# Designing a nanobody against a methionine sulfoxide reductase

An arginine on one of the target's strands sat in the middle of this binding site, with an aspartate, a loop leucine and several aromatic rings nearby. The target was peptide-methionine (R)-S-oxide reductase from Actinomycetota, possibly a single domain of it, and the binder was a 119-residue nanobody. All structures and binding effects described here were computed, not measured.

Target sequence: MNTTTSGVYRCRACNADLFRSDAKFDSHCGWPSFYQPSDRDNVILREDRGLGTIRTEVLCGTCGSHLGHVFDDAPQTPTGDRYCINSVSLMLDGQD

Starting nanobody: EVQLVESGGGLVQPGGSLRLSCAASGRTSNIVAVGWFRQAPGQEREFVALIDFLRGTTDYSDSAKGRFTISRDNAKNTVYLQMNSLKPEDTGVYFCAAEAYTYTREVYWGQGTQVTVSS

In silico complex, binder last:
Amino acid sequence: MNTTTSGVYRCRACNADLFRSDAKFDSHCGWPSFYQPSDRDNVILREDRGLGTIRTEVLCGTCGSHLGHVFDDAPQTPTGDRYCINSVSLMLDGQD
Amino acid sequence: EVQLVESGGGLVQPGGSLRLSCAASGRTSNIVAVGWFRQAPGQEREFVALIDFLRGTTDYSDSAKGRFTISRDNAKNTVYLQMNSLKPEDTGVYFCAAEAYTYTREVYWGQGTQVTVSS
């Protein structure tokens, strides 16, 4: 999903503030990508053991909804992180 | 929900090749990884190969490295396992499995396809 500048991405389930559009970047993974949340306390990170791999799952800190995963494979960004977030979990203020 | 159908199994002589297909249908846009597993009679199901869609990486068991290649055709929602230099110990039922997030994390399994390597 491509949006231009400024805006707040909120949890679709509970409307919590999660990500800002100025932290969004194109990672070519097919899902929206951010290098940081709006506030570290707005998300919960936990270990996620899938089919033969371990990932860090990202949950909404308010309601616990699954949002996506975070990877440390984006050194071109200010944090080096890639929050790969399912677009169906997010809602952009002023867009629906 | 996701449905997986494996195909491409059969009888092959040692040293031969087979290409397995895992065709996915249903809510395929939520699939994050696909793996191949195999089970010989009297044995536990064992990991063979994985393709991780989020990282864009592949991983293989020690027995598969150098002989098997997992790949994906995005347009067809199909994952392949190219198996070369087959040995009798590769005989078994091969299952594909998909990890997906629809509401929660779920793992879907195919019904399996038989691979038999014998002279």
């Amino acid at each position: 999903m491509n949006t231009t500048t400024s805006g707040v991405y909120r949890c679709r389930a509970c409307n919590a503030d999660l990500f800002r559009s100025d932290a969004k970047f194109d990672s070519h993974c097919g899902w929206p990508s951010f290098y940081q949340p709006s506030d570290r306390d707005n998300v919960i990170l936990r270990e996620d053991r899938g089919l033969g791999t371990i990932r860090t799952e990202v949950l909404c800190g308010t309601c616990g909804s699954h949002l996506g995963h975070v990877f440390d494979d984006a050194p071109q960004t200010p944090t080096g992180d890639r929050y790969c977030i399912n677009s169906v979990s997010l809602m952009l203020d002023g867009q629906d | 929900e996701v449905q997986l159908v494996e195909s491409g199994g059969g009888l092959v002589q040692p040293g031969g090749s087979l290409r397995l297909s895992c065709a996915a249908s249903g809510r395929t846009s939520n699939i994050v990884a696909v793996g191949w597993f195999r089970q010989a009679p009297g044995q536990e199901r064992e990991f063979v190969a994985l393709i991780d869609f989020l990282r864009g990486t592949t991983d293989y068991s020690d027995s598969a490295k150098g002989r098997f290649t997992i790949s994906r055709d995005n347009a067809k929602n199909t994952v392949y396992l190219q198996m070369n230099s087959l040995k009798p110990e590769d005989t078994g039922v091969y299952f594909c499995a998909a990890e997906a997030y629809t509401y929660t994390r779920e793992v879907y399994w195919g019904q399996g396809t038989q691979v038999t390597v014998s002279s």

Residues are numbered sequentially along each chain, without an antibody numbering scheme. Every edit was made in the binder, and each variant was compared with its parent, the best design up to that point.

## 1. R105→W

In CDR3, R105 formed a salt bridge with target D48 and a hydrogen bond to the backbone of target R49. Tryptophan was computed to be strongly unfavorable, and the variant had no reliable binding pose. A bulky, neutral ring was probably a poor substitute for a flexible cation at this polar spot.

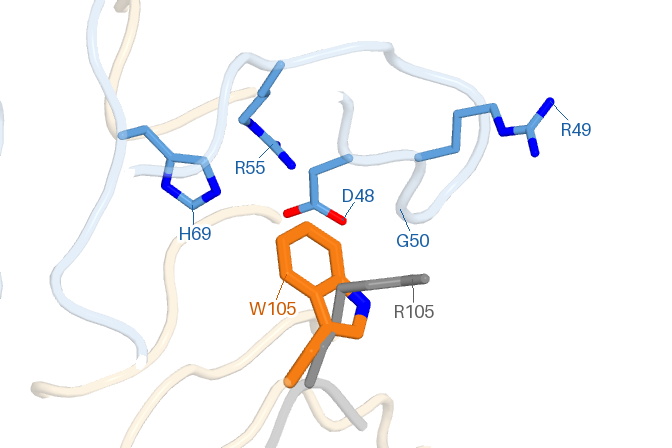
R105→W near target D48 and R49, with the old side chain gray, the new one orange and target residues blue. These views use one predicted model apiece and draw its polar contacts as dashes; a bond that most other predictions lack is treated as absent in the text.

## 2. R55→F

The binder's R55, in CDR2, hydrogen-bonded to target T53 and the backbone of target I54. It also lay against target F71, close to the like charge of the target's own R55. With phenylalanine, the design was far inferior by the score and could not be placed with confidence. Any relief of charge repulsion apparently counted for less than the hydrogen bonds, which phenylalanine cannot make.

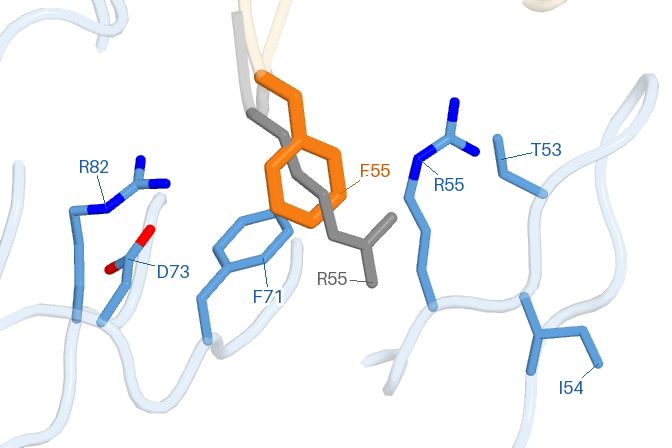
Binder R55→F with target T53, I54, R55 and F71.

## 3. E99→D

E99 in CDR3 paired with target R55 and rested on target G50 and L51, near the negative charge of target D48. Shortening it was computed to be roughly neutral, so the parent stayed. Aspartate kept the salt bridge and the L51 contact and added a hydrogen bond to the L51 backbone, while binder R105 lost its bridge to D48. These gains and losses may have cancelled.

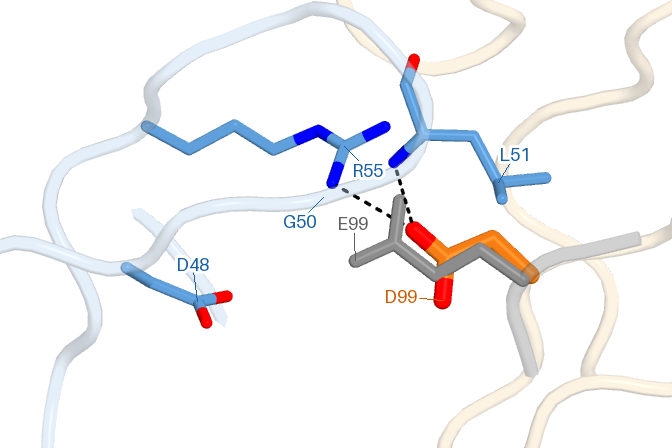
E99→D among target D48, G50, L51 and R55.

## 4. E99→V

Valine next replaced the same glutamate, a charge partner of target R55. This variant was expected to be a much weaker binder, and no dependable pose emerged. Set beside the aspartate result, this suggested that negative charge mattered more here than exact length.

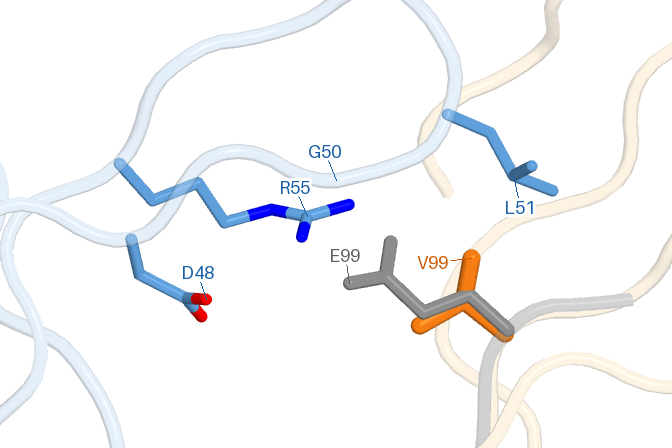
E99→V laid onto the parent's pose, with target D48, G50, L51 and R55.

## 5. V32→I

V32 in CDR1 packed against target W31. Isoleucine proved superior by the score, and this variant became the parent. The contact partner was still W31, so the extra methylene group may simply have fitted the indole ring more snugly.

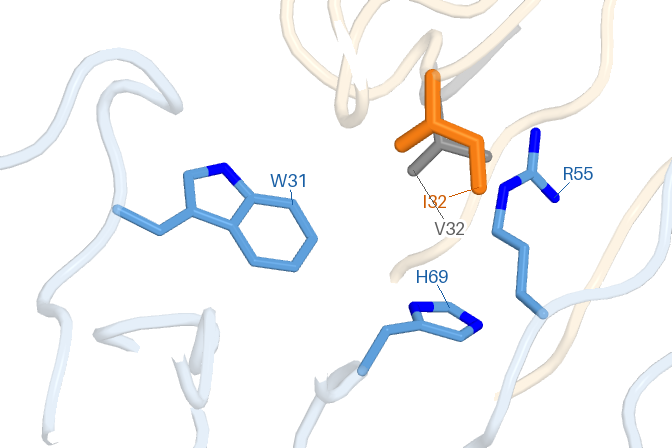
V32→I beside target W31, R55 and H69.

## 6. R105→K

In this parent, R105 bridged to target D48 but lacked its earlier hydrogen bond to target R49. Lysine was computed to be favorable and was carried forward. It held the salt bridge and regained the bond to the R49 backbone, perhaps because its compact charged tip could reach both partners more easily.

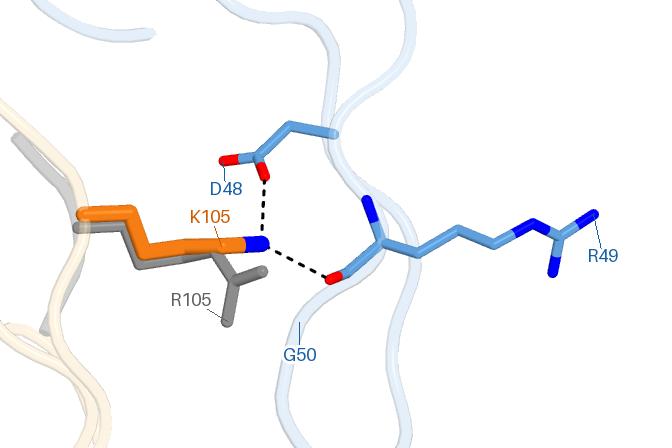
R105→K with target D48, R49 and G50.

## 7. Y103→F

Y103 in CDR3 only grazed target H66. Removing its hydroxyl left the design level by the score, and tyrosine was retained. Phenylalanine brushed target H66, V88 and S89, consistent with a peripheral side chain whose hydroxyl contributed little.

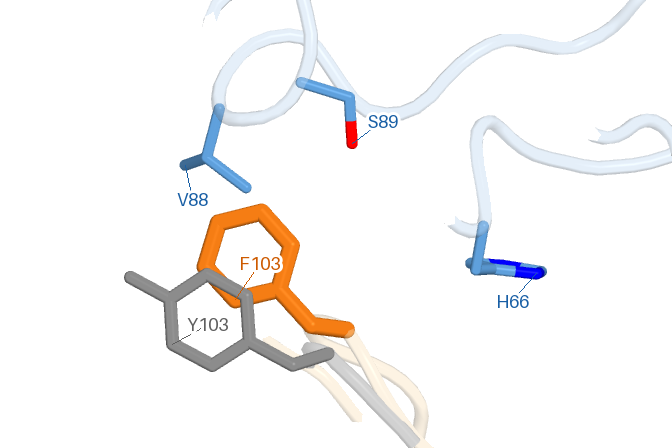
Y103→F near target H66, V88 and S89.

## 8. I32→F

Phenylalanine was tried in place of I32, which lay on target W31. The result was expected to be a weaker binder than the parent. The new ring packed on target R55 and H69 instead of W31, and binder Y101 lost contact with target D48. The ring was probably too large for the space beside the tryptophan.

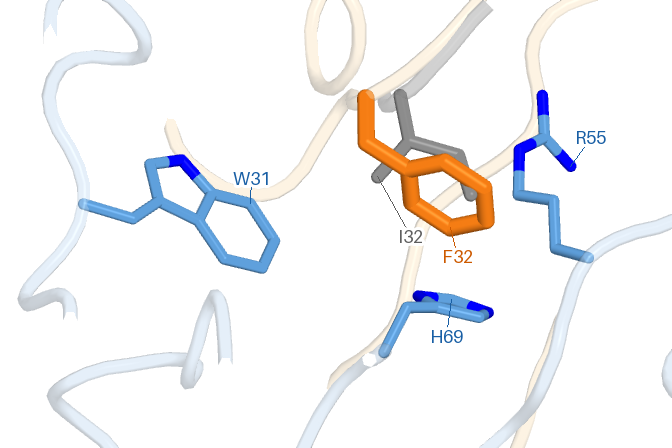
I32→F with target W31, R55 and H69.

## 9. R55→L

Leucine replaced binder R55, which had bonded to target T53 and the target I54 backbone while leaning on target F71. The edit was computed to be highly unfavorable. Leucine preserved the F71 contact but neither hydrogen bond, and a new contact between binder L50 and target G52 did not compensate. As with phenylalanine, nonpolar packing alone seemed insufficient.

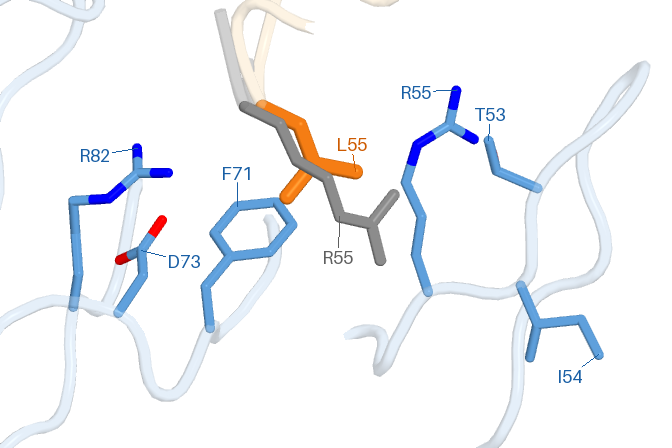
Binder R55→L with target T53, I54, R55 and F71.

## 10. D52→W

D52 in CDR2 supplied a second salt bridge to target R55. The tryptophan variant was markedly inferior by the score and lacked a trustworthy pose. Lost charge, added bulk or both could have been responsible.

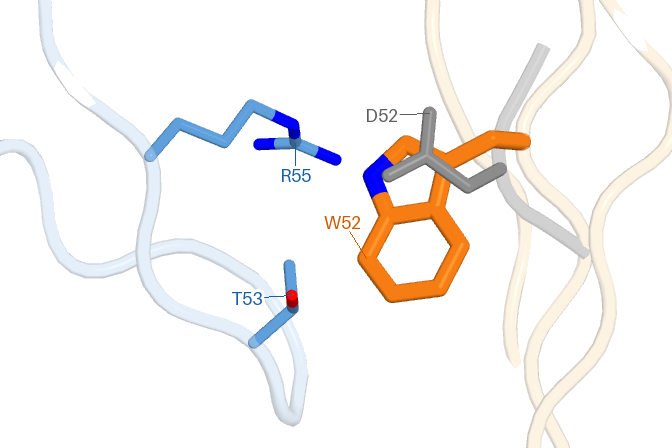
D52→W superimposed on the parent's pose, beside target T53 and R55.

## 11. L54→I/A98→F

L54 in CDR2 nestled against target W31, H69 and F71, and its backbone hydrogen-bonded to target R82. A98 in CDR3 made only glancing contact with target L51. Together the edits gave what was expected to be a stronger binder, and both passed into the new parent.

Binder I54 kept all of leucine's contacts and also reached target C84, whereas F98 remained marginal. Binder Y101 moved its hydrogen bond and packing from target D48 to E57. Better filling of the aromatic patch was a plausible cause, but the paired edits could not be credited separately.

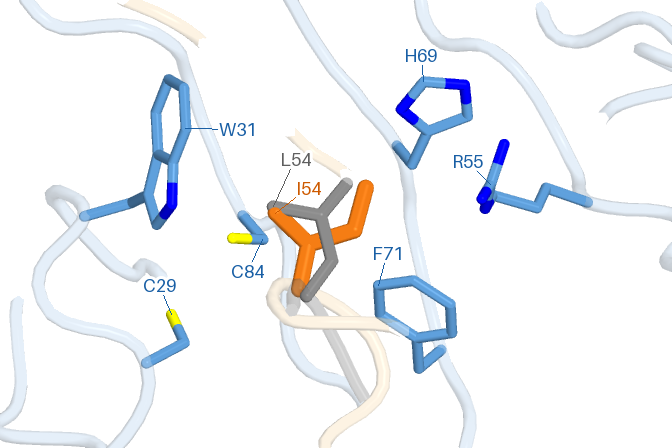
Binder L54→I surrounded by target W31, H69, F71 and C84.

## 12. D52→G/F53→Y

D52 paired with target R55, while its neighbor F53 scarcely reached target C29. The double edit was computed to be very unfavorable, with no convincing pose. Loss of the salt bridge was the likelier cause, although glycine's flexibility or the added hydroxyl could have contributed.

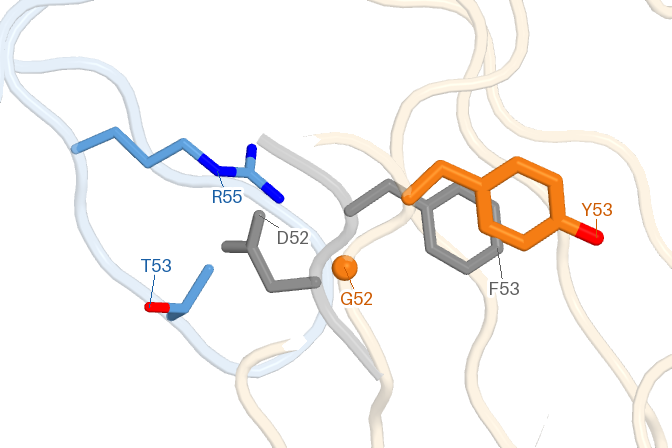
D52→G/F53→Y laid onto the parent's pose, with target T53 and R55.

## 13. K105→L

K105 engaged both target D48 and the backbone of target R49. With leucine there, the nanobody was expected to be a far weaker binder. Leucine only skimmed D48, and the changes spread: binder V107 gained contact with target L51, but binder R55 lost its bond to target T53 and binder I32 drew away from target R55. Like the tryptophan result, this pointed to a need for a positive hydrogen-bond donor.

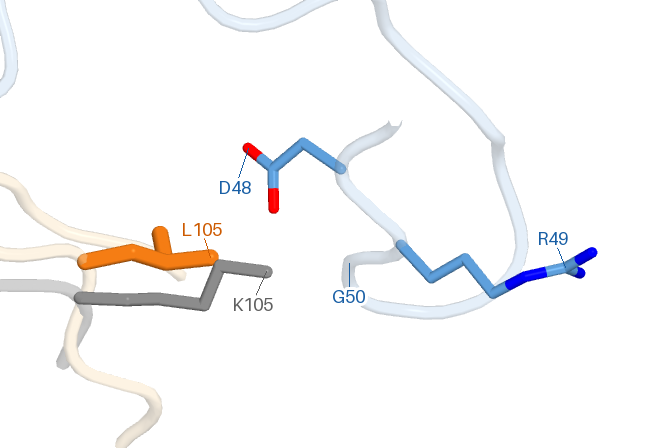
K105→L near target D48, R49 and G50.

## 14. T102→I

T102 in CDR3 sat loosely beside target H66, N86, V88 and S89. Isoleucine was computed to make no appreciable difference and was not adopted. It touched the same residues just as lightly, while binder I32 lost contact with target R55. The position was probably too exposed to reward a more hydrophobic side chain.

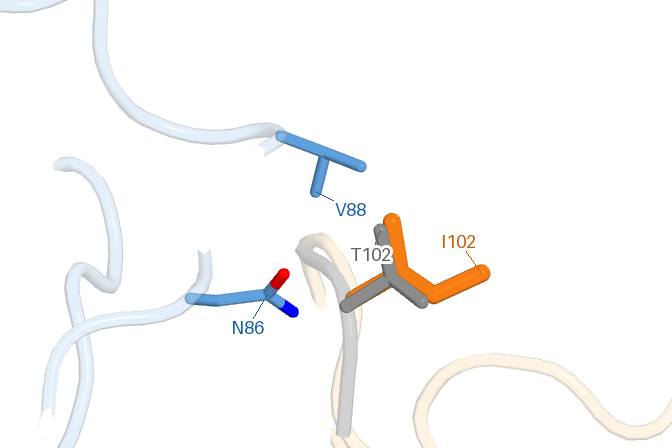
T102→I next to target N86 and V88.

## 15. D52→T

Threonine, similar in size but uncharged, replaced the aspartate that bridged to target R55. By the score, this variant was greatly inferior, and its pose could not be established. Since even a small polar substitute fared poorly, the missing charge best explained all the results at position 52.

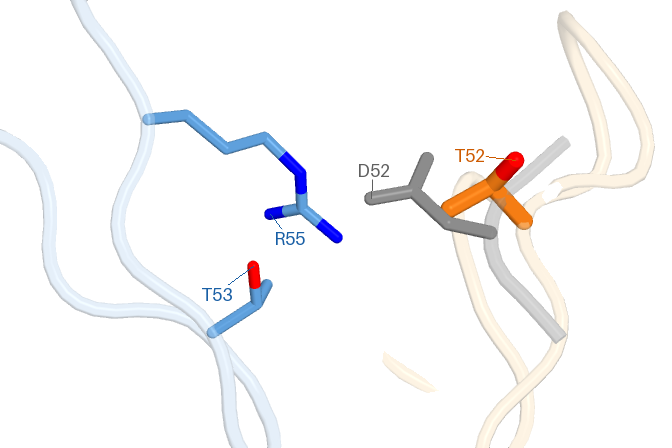
D52→T overlaid on the parent's pose, with target T53 and R55.

## 16. I32→V

I32, which now packed on both W31 and R55 of the target, was returned to valine. The reversal was computed to be unfavorable, so isoleucine stayed. Valine reached only W31, and binder Y101 shifted from target E57 back to D48. This supported the inference that isoleucine filled the space better than a smaller or larger residue.

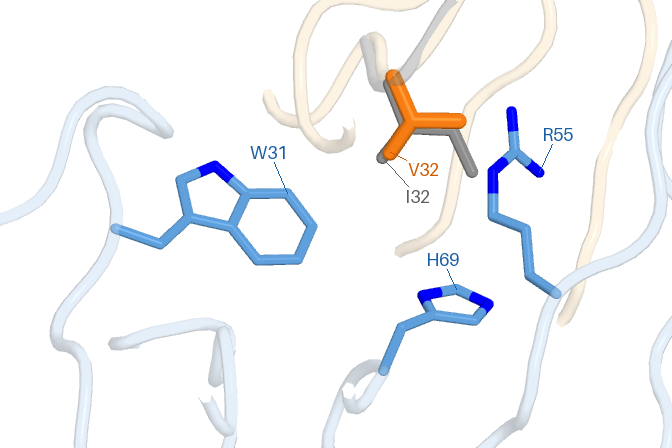
I32→V with target W31, R55 and H69.

## 17. F98→A/T102→V

F98 lightly touched target L51, and T102 skirted target H66, N86, V88 and S89. The variant was comparable to the parent by the score, and neither edit was kept. Both new side chains made only faint contacts, and binder I32 lost its packing on target R55. Unless the edits offset each other, F98 added little, making L54→I the likelier source of the gain in variant 11.

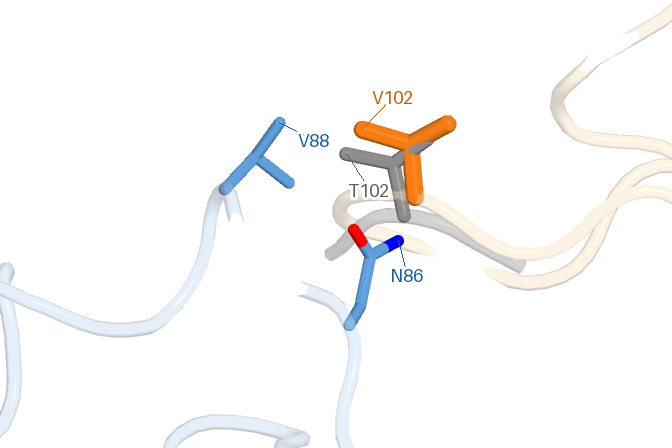
T102→V beside target N86 and V88.

## The final design

The best design was variant 11, carrying V32→I/L54→I/A98→F/R105→K. It was expected to be a much stronger binder than the starting nanobody, although its modelled interface was only moderately confident.

Final nanobody: EVQLVESGGGLVQPGGSLRLSCAASGRTSNIIAVGWFRQAPGQEREFVALIDFIRGTTDYSDSAKGRFTISRDNAKNTVYLQMNSLKPEDTGVYFCAFEAYTYTKEVYWGQGTQVTVSS

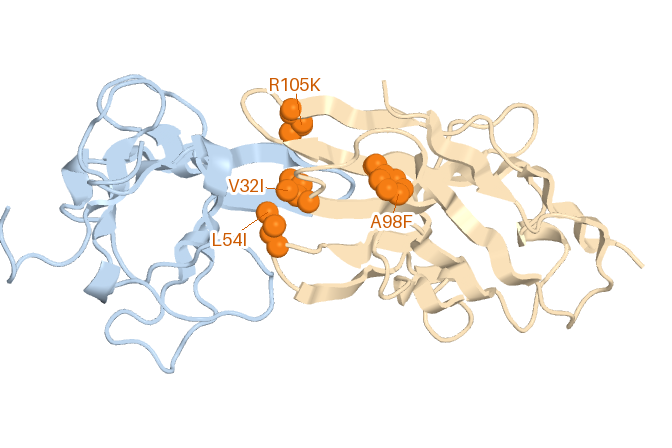
The final complex, with the target pale blue, the binder pale orange and side chains that differ from the start shown as orange spheres.

## What this target wants from a binder

The predictions favored two acidic groups facing target R55: aspartate at binder position 52, and glutamate or aspartate at 99. They favored a cation at 105 for target D48 and the R49 backbone, with lysine ahead of arginine. At binder position 55, hydrogen-bonding arginine was preferred to nonpolar replacements despite the like charge nearby. Every variant that removed one of these four charges was predicted to bind much more weakly.

Around target W31, H69 and F71, the models favored medium-sized aliphatic side chains: isoleucine at binder position 32 and, less certainly, at 54. Binder F37, L50 and A97 covered target L51, and binder Y101 contacted target E57, H66 and H69, but these were never varied. Positions 98, 102 and 103 appeared tolerant and offered no clear gain. The predictions argued against an aromatic ring at 32 and, above all, against trading the charged contacts for hydrophobic bulk.